Client: What chemical problem does this site pose? The target is a DUF427 domain-containing protein from leotiomyceta.

Target sequence: MQKITGMFHHHHDKDKSGSSHHATASINGTNIADANSYEFVEGTIYFPLSSLKDAESLLVPSNKQYTCPWKGESQYYDLQVGGQTYKDAAWAYPTPLAKAAHIKDHIAFDRSIVKTEKH

Starting minibinder: EEEELPPPPDEAEGEAAAYKGKGEPALRRFLALLARNIRISRRKGLTDEEILKLSSIRIRRFLRAQ

Predicted structure:
């Protein structure tokens, strides 16, 4: 560990638990999201929409319907990456209920298709 | 074959199956879905109004699928 300790607490400052909340997502080696903040809900990373690379090309709304009993109505998306389309590989809650307000403007990925990591 | 599977919260596979088909078997599967979701909503502390809103969405989808 080479980081100068700066401070007292340099290490818990360096930890991802503290300030960084850094997370990435990739599919077949292509990075599609890189976030310096995220939400972690039910074991799933929710990335800010602003952290997506080329969201307009990446996301295609799909007609898959799911209503979560506490987050509300979902919106599913196909992902378009590298000339491939990955069906229903992402979802968001554009109008979340109150207990899920923190994931408004966030998106989650199907981990069987997208590799997500917290750093 | 779908009975008693505990689907992941954000995966829609079981929900889509609950709207499939017609008649009494489809109604039974839908009612099981509805009951499970209401129980989860109550456990999470949703208000009756929120539960009614979500349940209305599910009922509308079921009725349209018939």

Consultant: The site mixes aromatic rings with charged side chains, largely on loops. A binder must cover nonpolar surface while satisfying the polar groups it shields from water. All structures and outcomes here are computed, and real binding may differ.

Client: What does the binder replacement D10E do?

Consultant: Asp10 hydrogen-bonds to target Tyr46, Tyr76 and Tyr93, pairs with Lys71 and touches Trp91, but lies near the like-charged Glu42. D10E is predicted to improve binding greatly and becomes the running best. Glu10 has no steady contact, while binder Glu4 and Leu5 engage target Glu42, which may explain the gain.

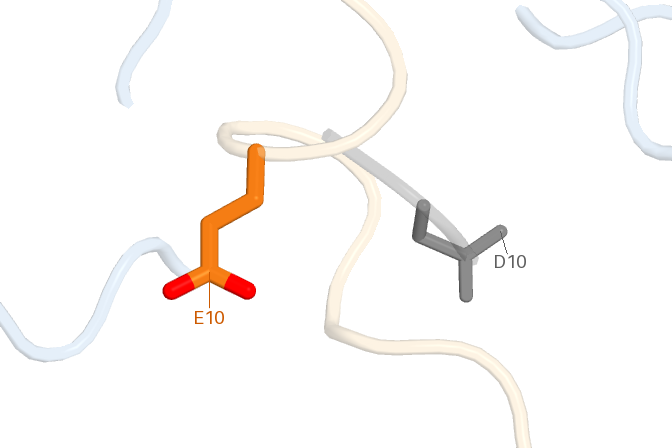
D10E, with the old binder overlaid on the new pose: old side chain gray, new orange, and target residues, blue in other close-ups, too distant to draw. Dashes in these pictures mark polar contacts in a single prediction; only those that persist from model to model count as bonds in the text.

Client: And P8W, in helix 1?

Consultant: Pro8 rests on target Tyr66 and Trp91, its backbone bonding to Tyr76. The variant ranks far lower. Trp8 touches all three, but binder Leu5 loses contacts, suggesting that the bulk displaces the adjoining loop.

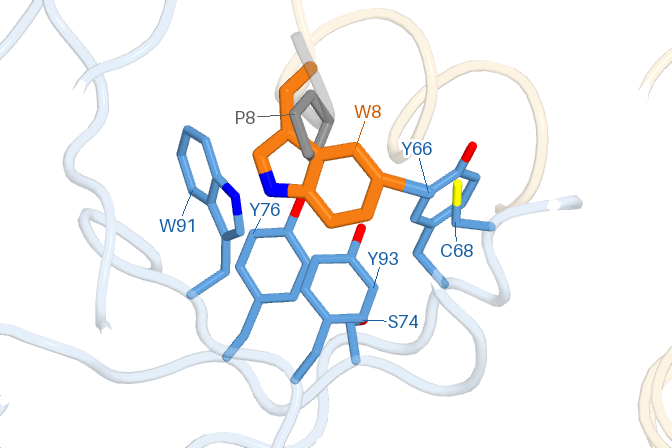
P8W with target Tyr66, Tyr76 and Trp91.

Client: What about L5N in that loop?

Consultant: Leu5 lies against target Glu42 and Pro69, its backbone bonding to Glu42. Predicted binding is sharply impaired. Asn5 bonds to target Tyr66 instead, probably a poor trade for leucine's nonpolar packing.

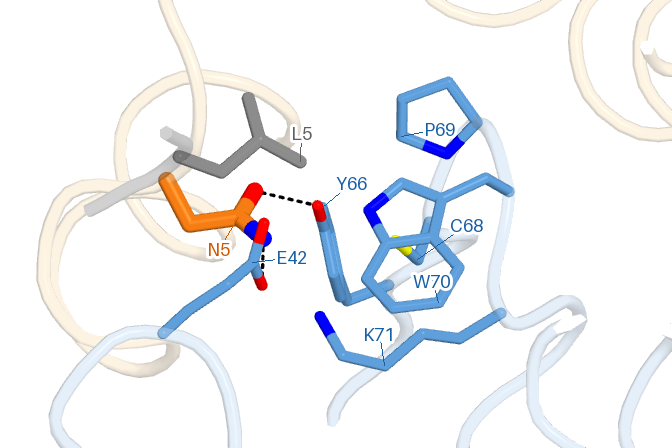
L5N with target Glu42, Tyr66 and Pro69.

Client: How does K44Y fare in helix 2?

Consultant: Lys44 leans on target Trp70. This step ranks about level, so lysine stays. Tyr44 also covers Trp70, and a shifted pose exchanges other contacts, perhaps evenly.

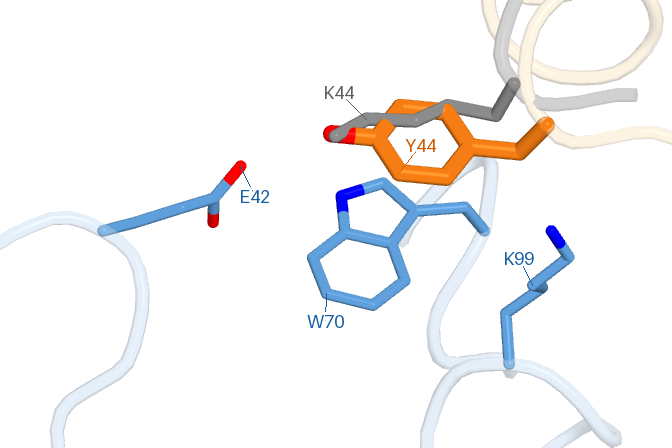
K44Y with target Glu42, Trp70 and Lys99.

Client: What of Y19F together with R58Y?

Consultant: Tyr19 has no steady contact; Arg58, in helix 3, touches target Thr67 and bonds to its backbone. The pair ranks higher and is carried forward. Tyr58 keeps both interactions, Phe19 stays unengaged, and the pose shifts, bringing binder Pro9 and Glu10 onto target Tyr66 as binder Glu4 and Leu5 lose contacts. Neither replacement can be credited alone.

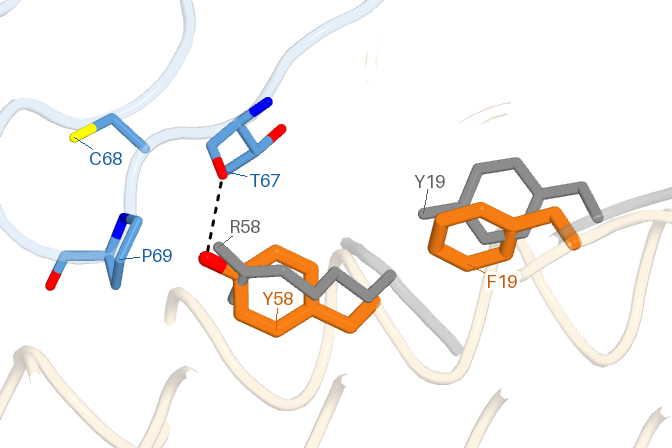
R58Y and Y19F with target Thr67, Cys68 and Pro69.

Client: Suppose Y58Q follows?

Consultant: Tyr58 holds target Thr67 through packing and that hydrogen bond. Glutamine is predicted to impair binding. It still touches Thr67 but loses the bond, possibly for lack of reach.

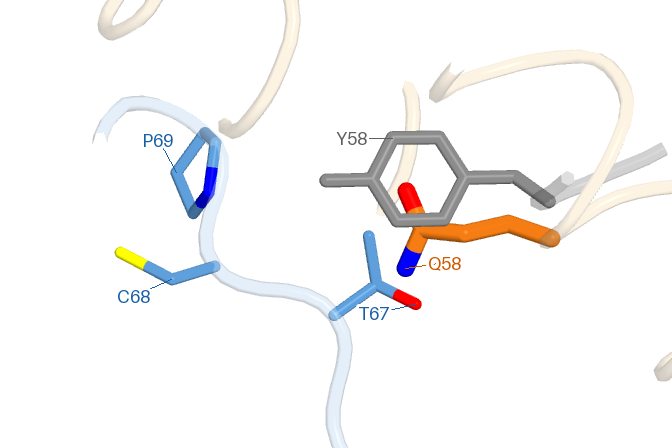
Y58Q beside target Thr67.

Client: And P25A with L54V?

Consultant: Pro25, in helix 2, has no steady partner; Leu54, in helix 3, touches target Pro69 and Leu97. The ranking hardly moves, and neither is kept. Ala25 remains unengaged, while Val54 meets target Thr67, apparently a comparable contact.

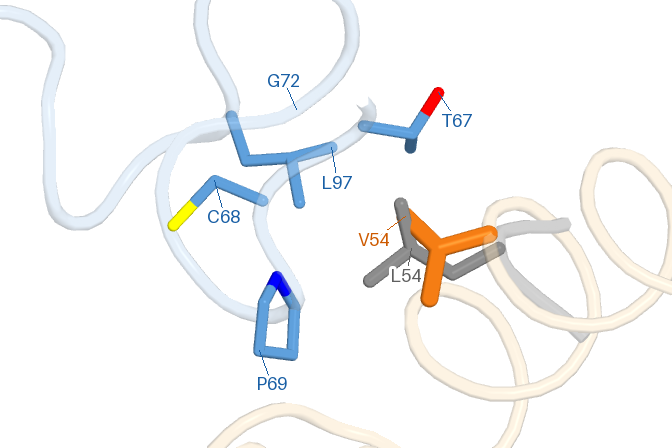
L54V with target Thr67, Pro69 and Leu97.

Client: What happens with E11T and S41V?

Consultant: Glu11, in helix 1, touches target Trp91 and Asp110 and forms a salt bridge with Arg111. Binder Ser41 bonds to the backbone of target Pro69. This variant ranks far lower and cannot be placed reliably. Losing the charge, the serine hydroxyl or both could be responsible.

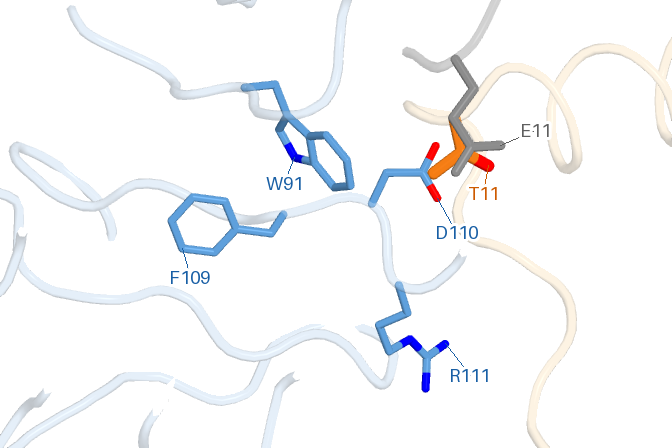
E11T with target Trp91, Asp110 and Arg111.

Client: What about R64K?

Consultant: Binder Arg64, late in helix 3, makes no lasting contact. Predicted binding is essentially unchanged, so arginine stays. Lysine finds no partner either, which likely explains the tolerance.

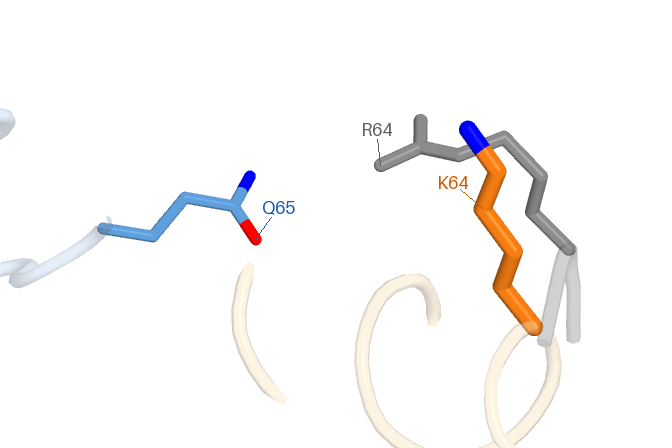
R64K with target Gln65.

Client: And P9T plus K44A?

Consultant: Pro9 sits on target Tyr66, and Lys44 on target Trp70. The pair is predicted to impair binding severely. No dependable pose emerges; reduced cover of either ring is a possible cause.

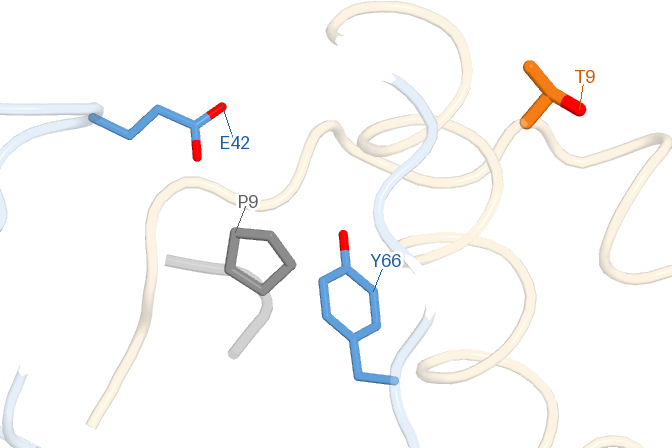
P9T overlaid on the earlier pose, with target Glu42 and Tyr66.

Client: How do L46F and I57R do?

Consultant: Loop residue Leu46 touches target Trp70; Ile57, in helix 3, meets target Thr67 and Glu73. The design ranks much lower, with its placement uncertain. Either larger side chain might crowd the interface.

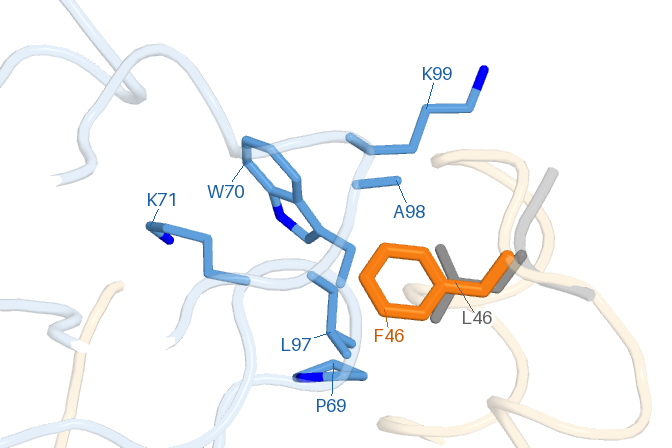
L46F overlaid on the earlier pose, with target Pro69, Trp70 and Leu97.

Client: What about I40A with K44R?

Consultant: Ile40 and Lys44 cover target Pro69 and Trp70, respectively. Together the replacements rank lower. Both contacts persist, and Arg44 adds a salt bridge to target Glu42, which perhaps cannot repay alanine's smaller packing surface.

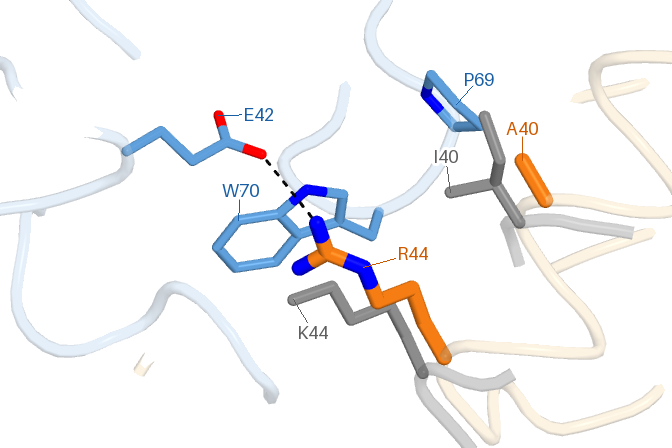
K44R and I40A with target Glu42, Pro69 and Trp70.

Client: And E2Y with K44I?

Consultant: Glu2, in the opening loop, only grazes target Arg111, while Lys44 lies on target Trp70. Expected binding is greatly impaired. Without a trustworthy pose, contacts cannot say why.

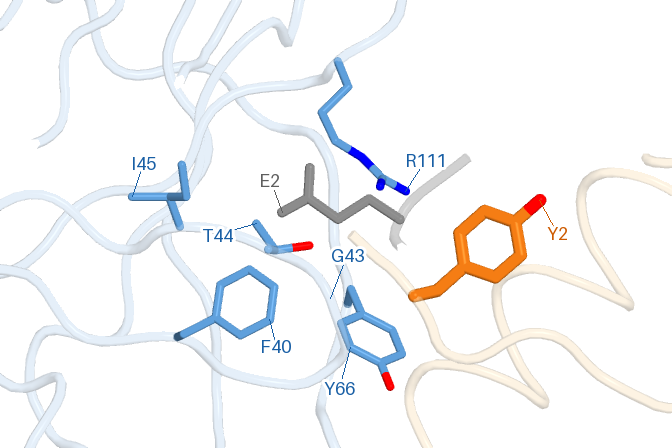
E2Y overlaid on the earlier pose, with target Phe40, Tyr66 and Arg111.

Client: What does I57F do?

Consultant: Ile57 rests against target Thr67 and Glu73. Phenylalanine ranks lower. It touches the same residues, so the contacts leave this unexplained, though a flat ring may fit less well than a branched chain.

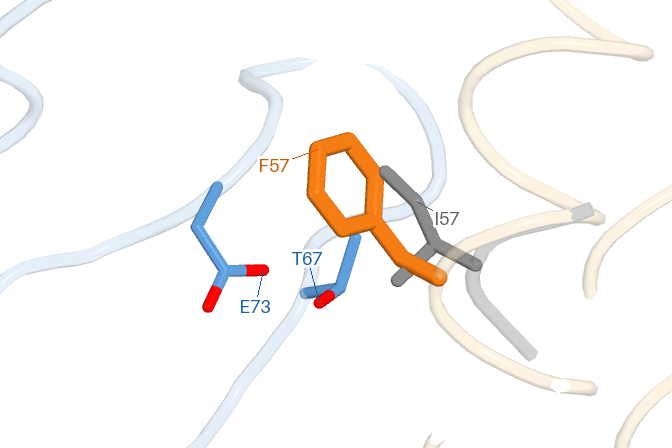
I57F with target Thr67 and Glu73.

Client: And I57H combined with R61A?

Consultant: Ile57 has those same partners, and Arg61, a turn further along, touches target Gln65. This step is predicted to impair binding. His57 bonds to target Thr67 but leaves Glu73, binder Ala61 has no steady contact, and the pose shifts. Lost packing at either position could matter.

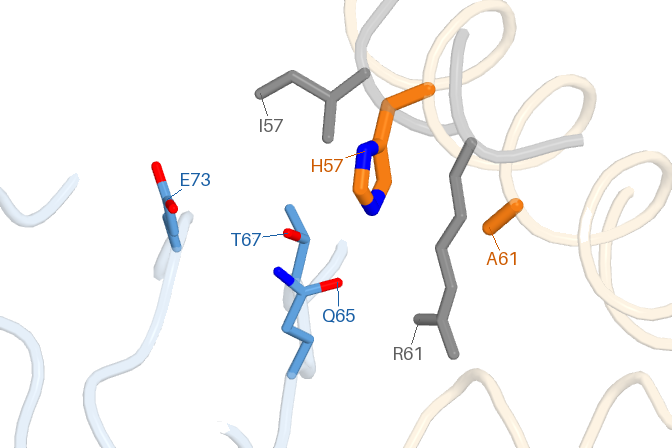
I57H and R61A with target Gln65, Thr67 and Glu73.

Client: How about E11Y and K44I?

Consultant: Glu11 contacts target Trp91, Asp110 and Arg111; binder Lys44 meets target Trp70. The result ranks far lower. Tyr11 keeps those partners without the salt bridge, and Ile44 touches target Trp70 and Lys99. Binder Pro8 also leaves target Trp91. Either loss may contribute, but neither replacement is isolated.

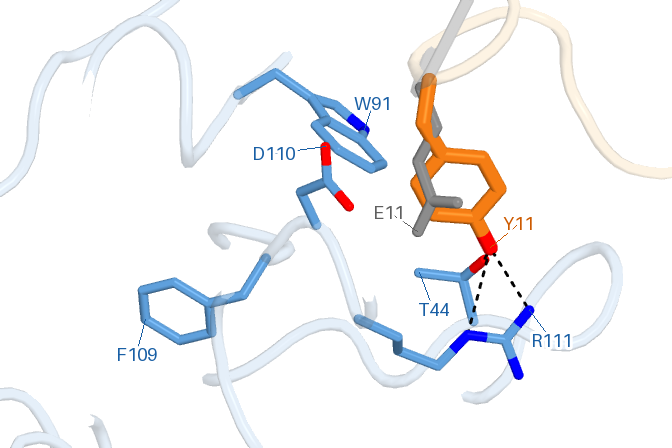
E11Y with target Trp91, Asp110 and Arg111.

Client: What of G14R with L54V?

Consultant: Gly14, in helix 1, has no steady partner; Leu54 touches target Pro69 and Leu97. The pair is predicted to improve binding and joins the running best. Val54 meets target Thr67, and a shifted pose returns binder Glu4 and Leu5 to target Glu42 while moving binder Glu10 away from that like charge. Since L54V was neutral alongside P25A, Arg14 may contribute despite having no steady contact, perhaps by stabilizing the helix.

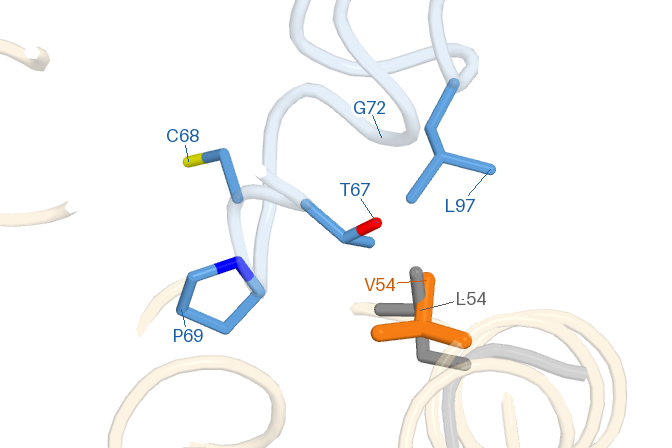
L54V with target Thr67, Pro69 and Leu97.

Client: And N37L with K44W?

Consultant: In helix 2, Asn37 touches target Pro69, and Lys44 touches target Trp70. This combination ranks far lower. It has no reliable pose, so crowding by tryptophan or loss of the polar amide are only guesses.

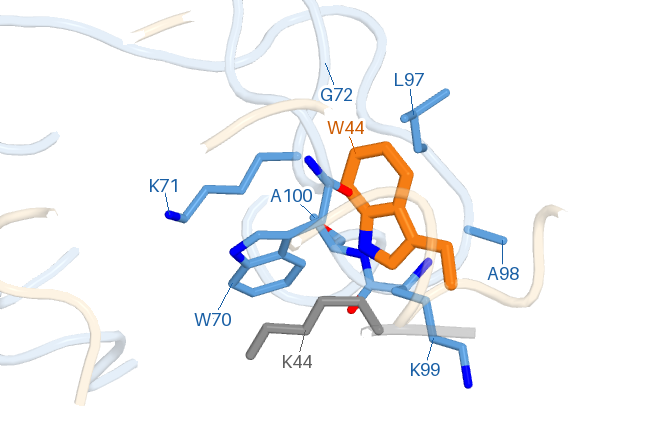
K44W overlaid on the earlier pose, with target Trp70, Leu97 and Lys99.

Client: Which design is best overall?

Consultant: The one carrying D10E, G14R, Y19F, L54V and R58Y, which ranks far above the start and has a confidently predicted interface.

Its sequence: EEEELPPPPEEAEREAAAFKGKGEPALRRFLALLARNIRISRRKGLTDEEILKVSSIYIRRFLRAQ

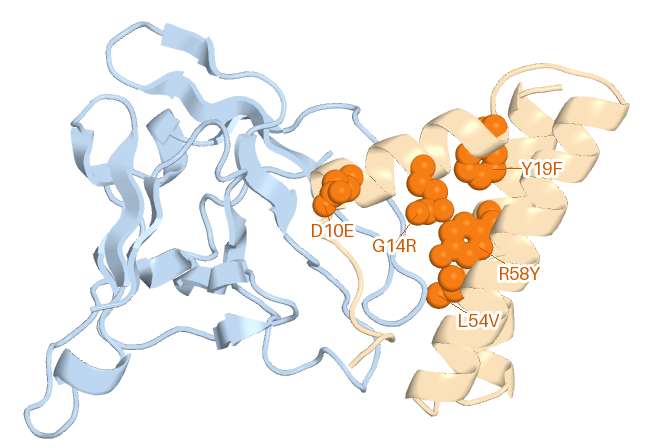
The final complex, with the target pale blue, the binder pale orange and side chains that differ from the start as orange spheres.

Client: What does this target want from a binder?

Consultant: The predictions favor covering the target loop from Tyr66 to Trp70 while hydrogen-bonding to its backbone. Binder Glu15 and Tyr58 bond at target Thr67, and binder Ser41 at target Pro69; position 58 seems to suit a long hydrogen-bond donor. Around them, moderately sized nonpolar side chains supply packing through the binder's Leu5, Pro8, Pro9, Ile40, Leu46, Val54 and Ile57. Lysine or tyrosine at binder position 44 serves against target Trp70, and position 10 favors glutamate over aspartate, even with fewer direct contacts.

The predictions disfavor bulky rings at binder positions 8 and 57, asparagine at 5 and glutamine at 58. Replacing Glu11, or putting other residues at 44, also looks risky, though that evidence comes only from paired replacements.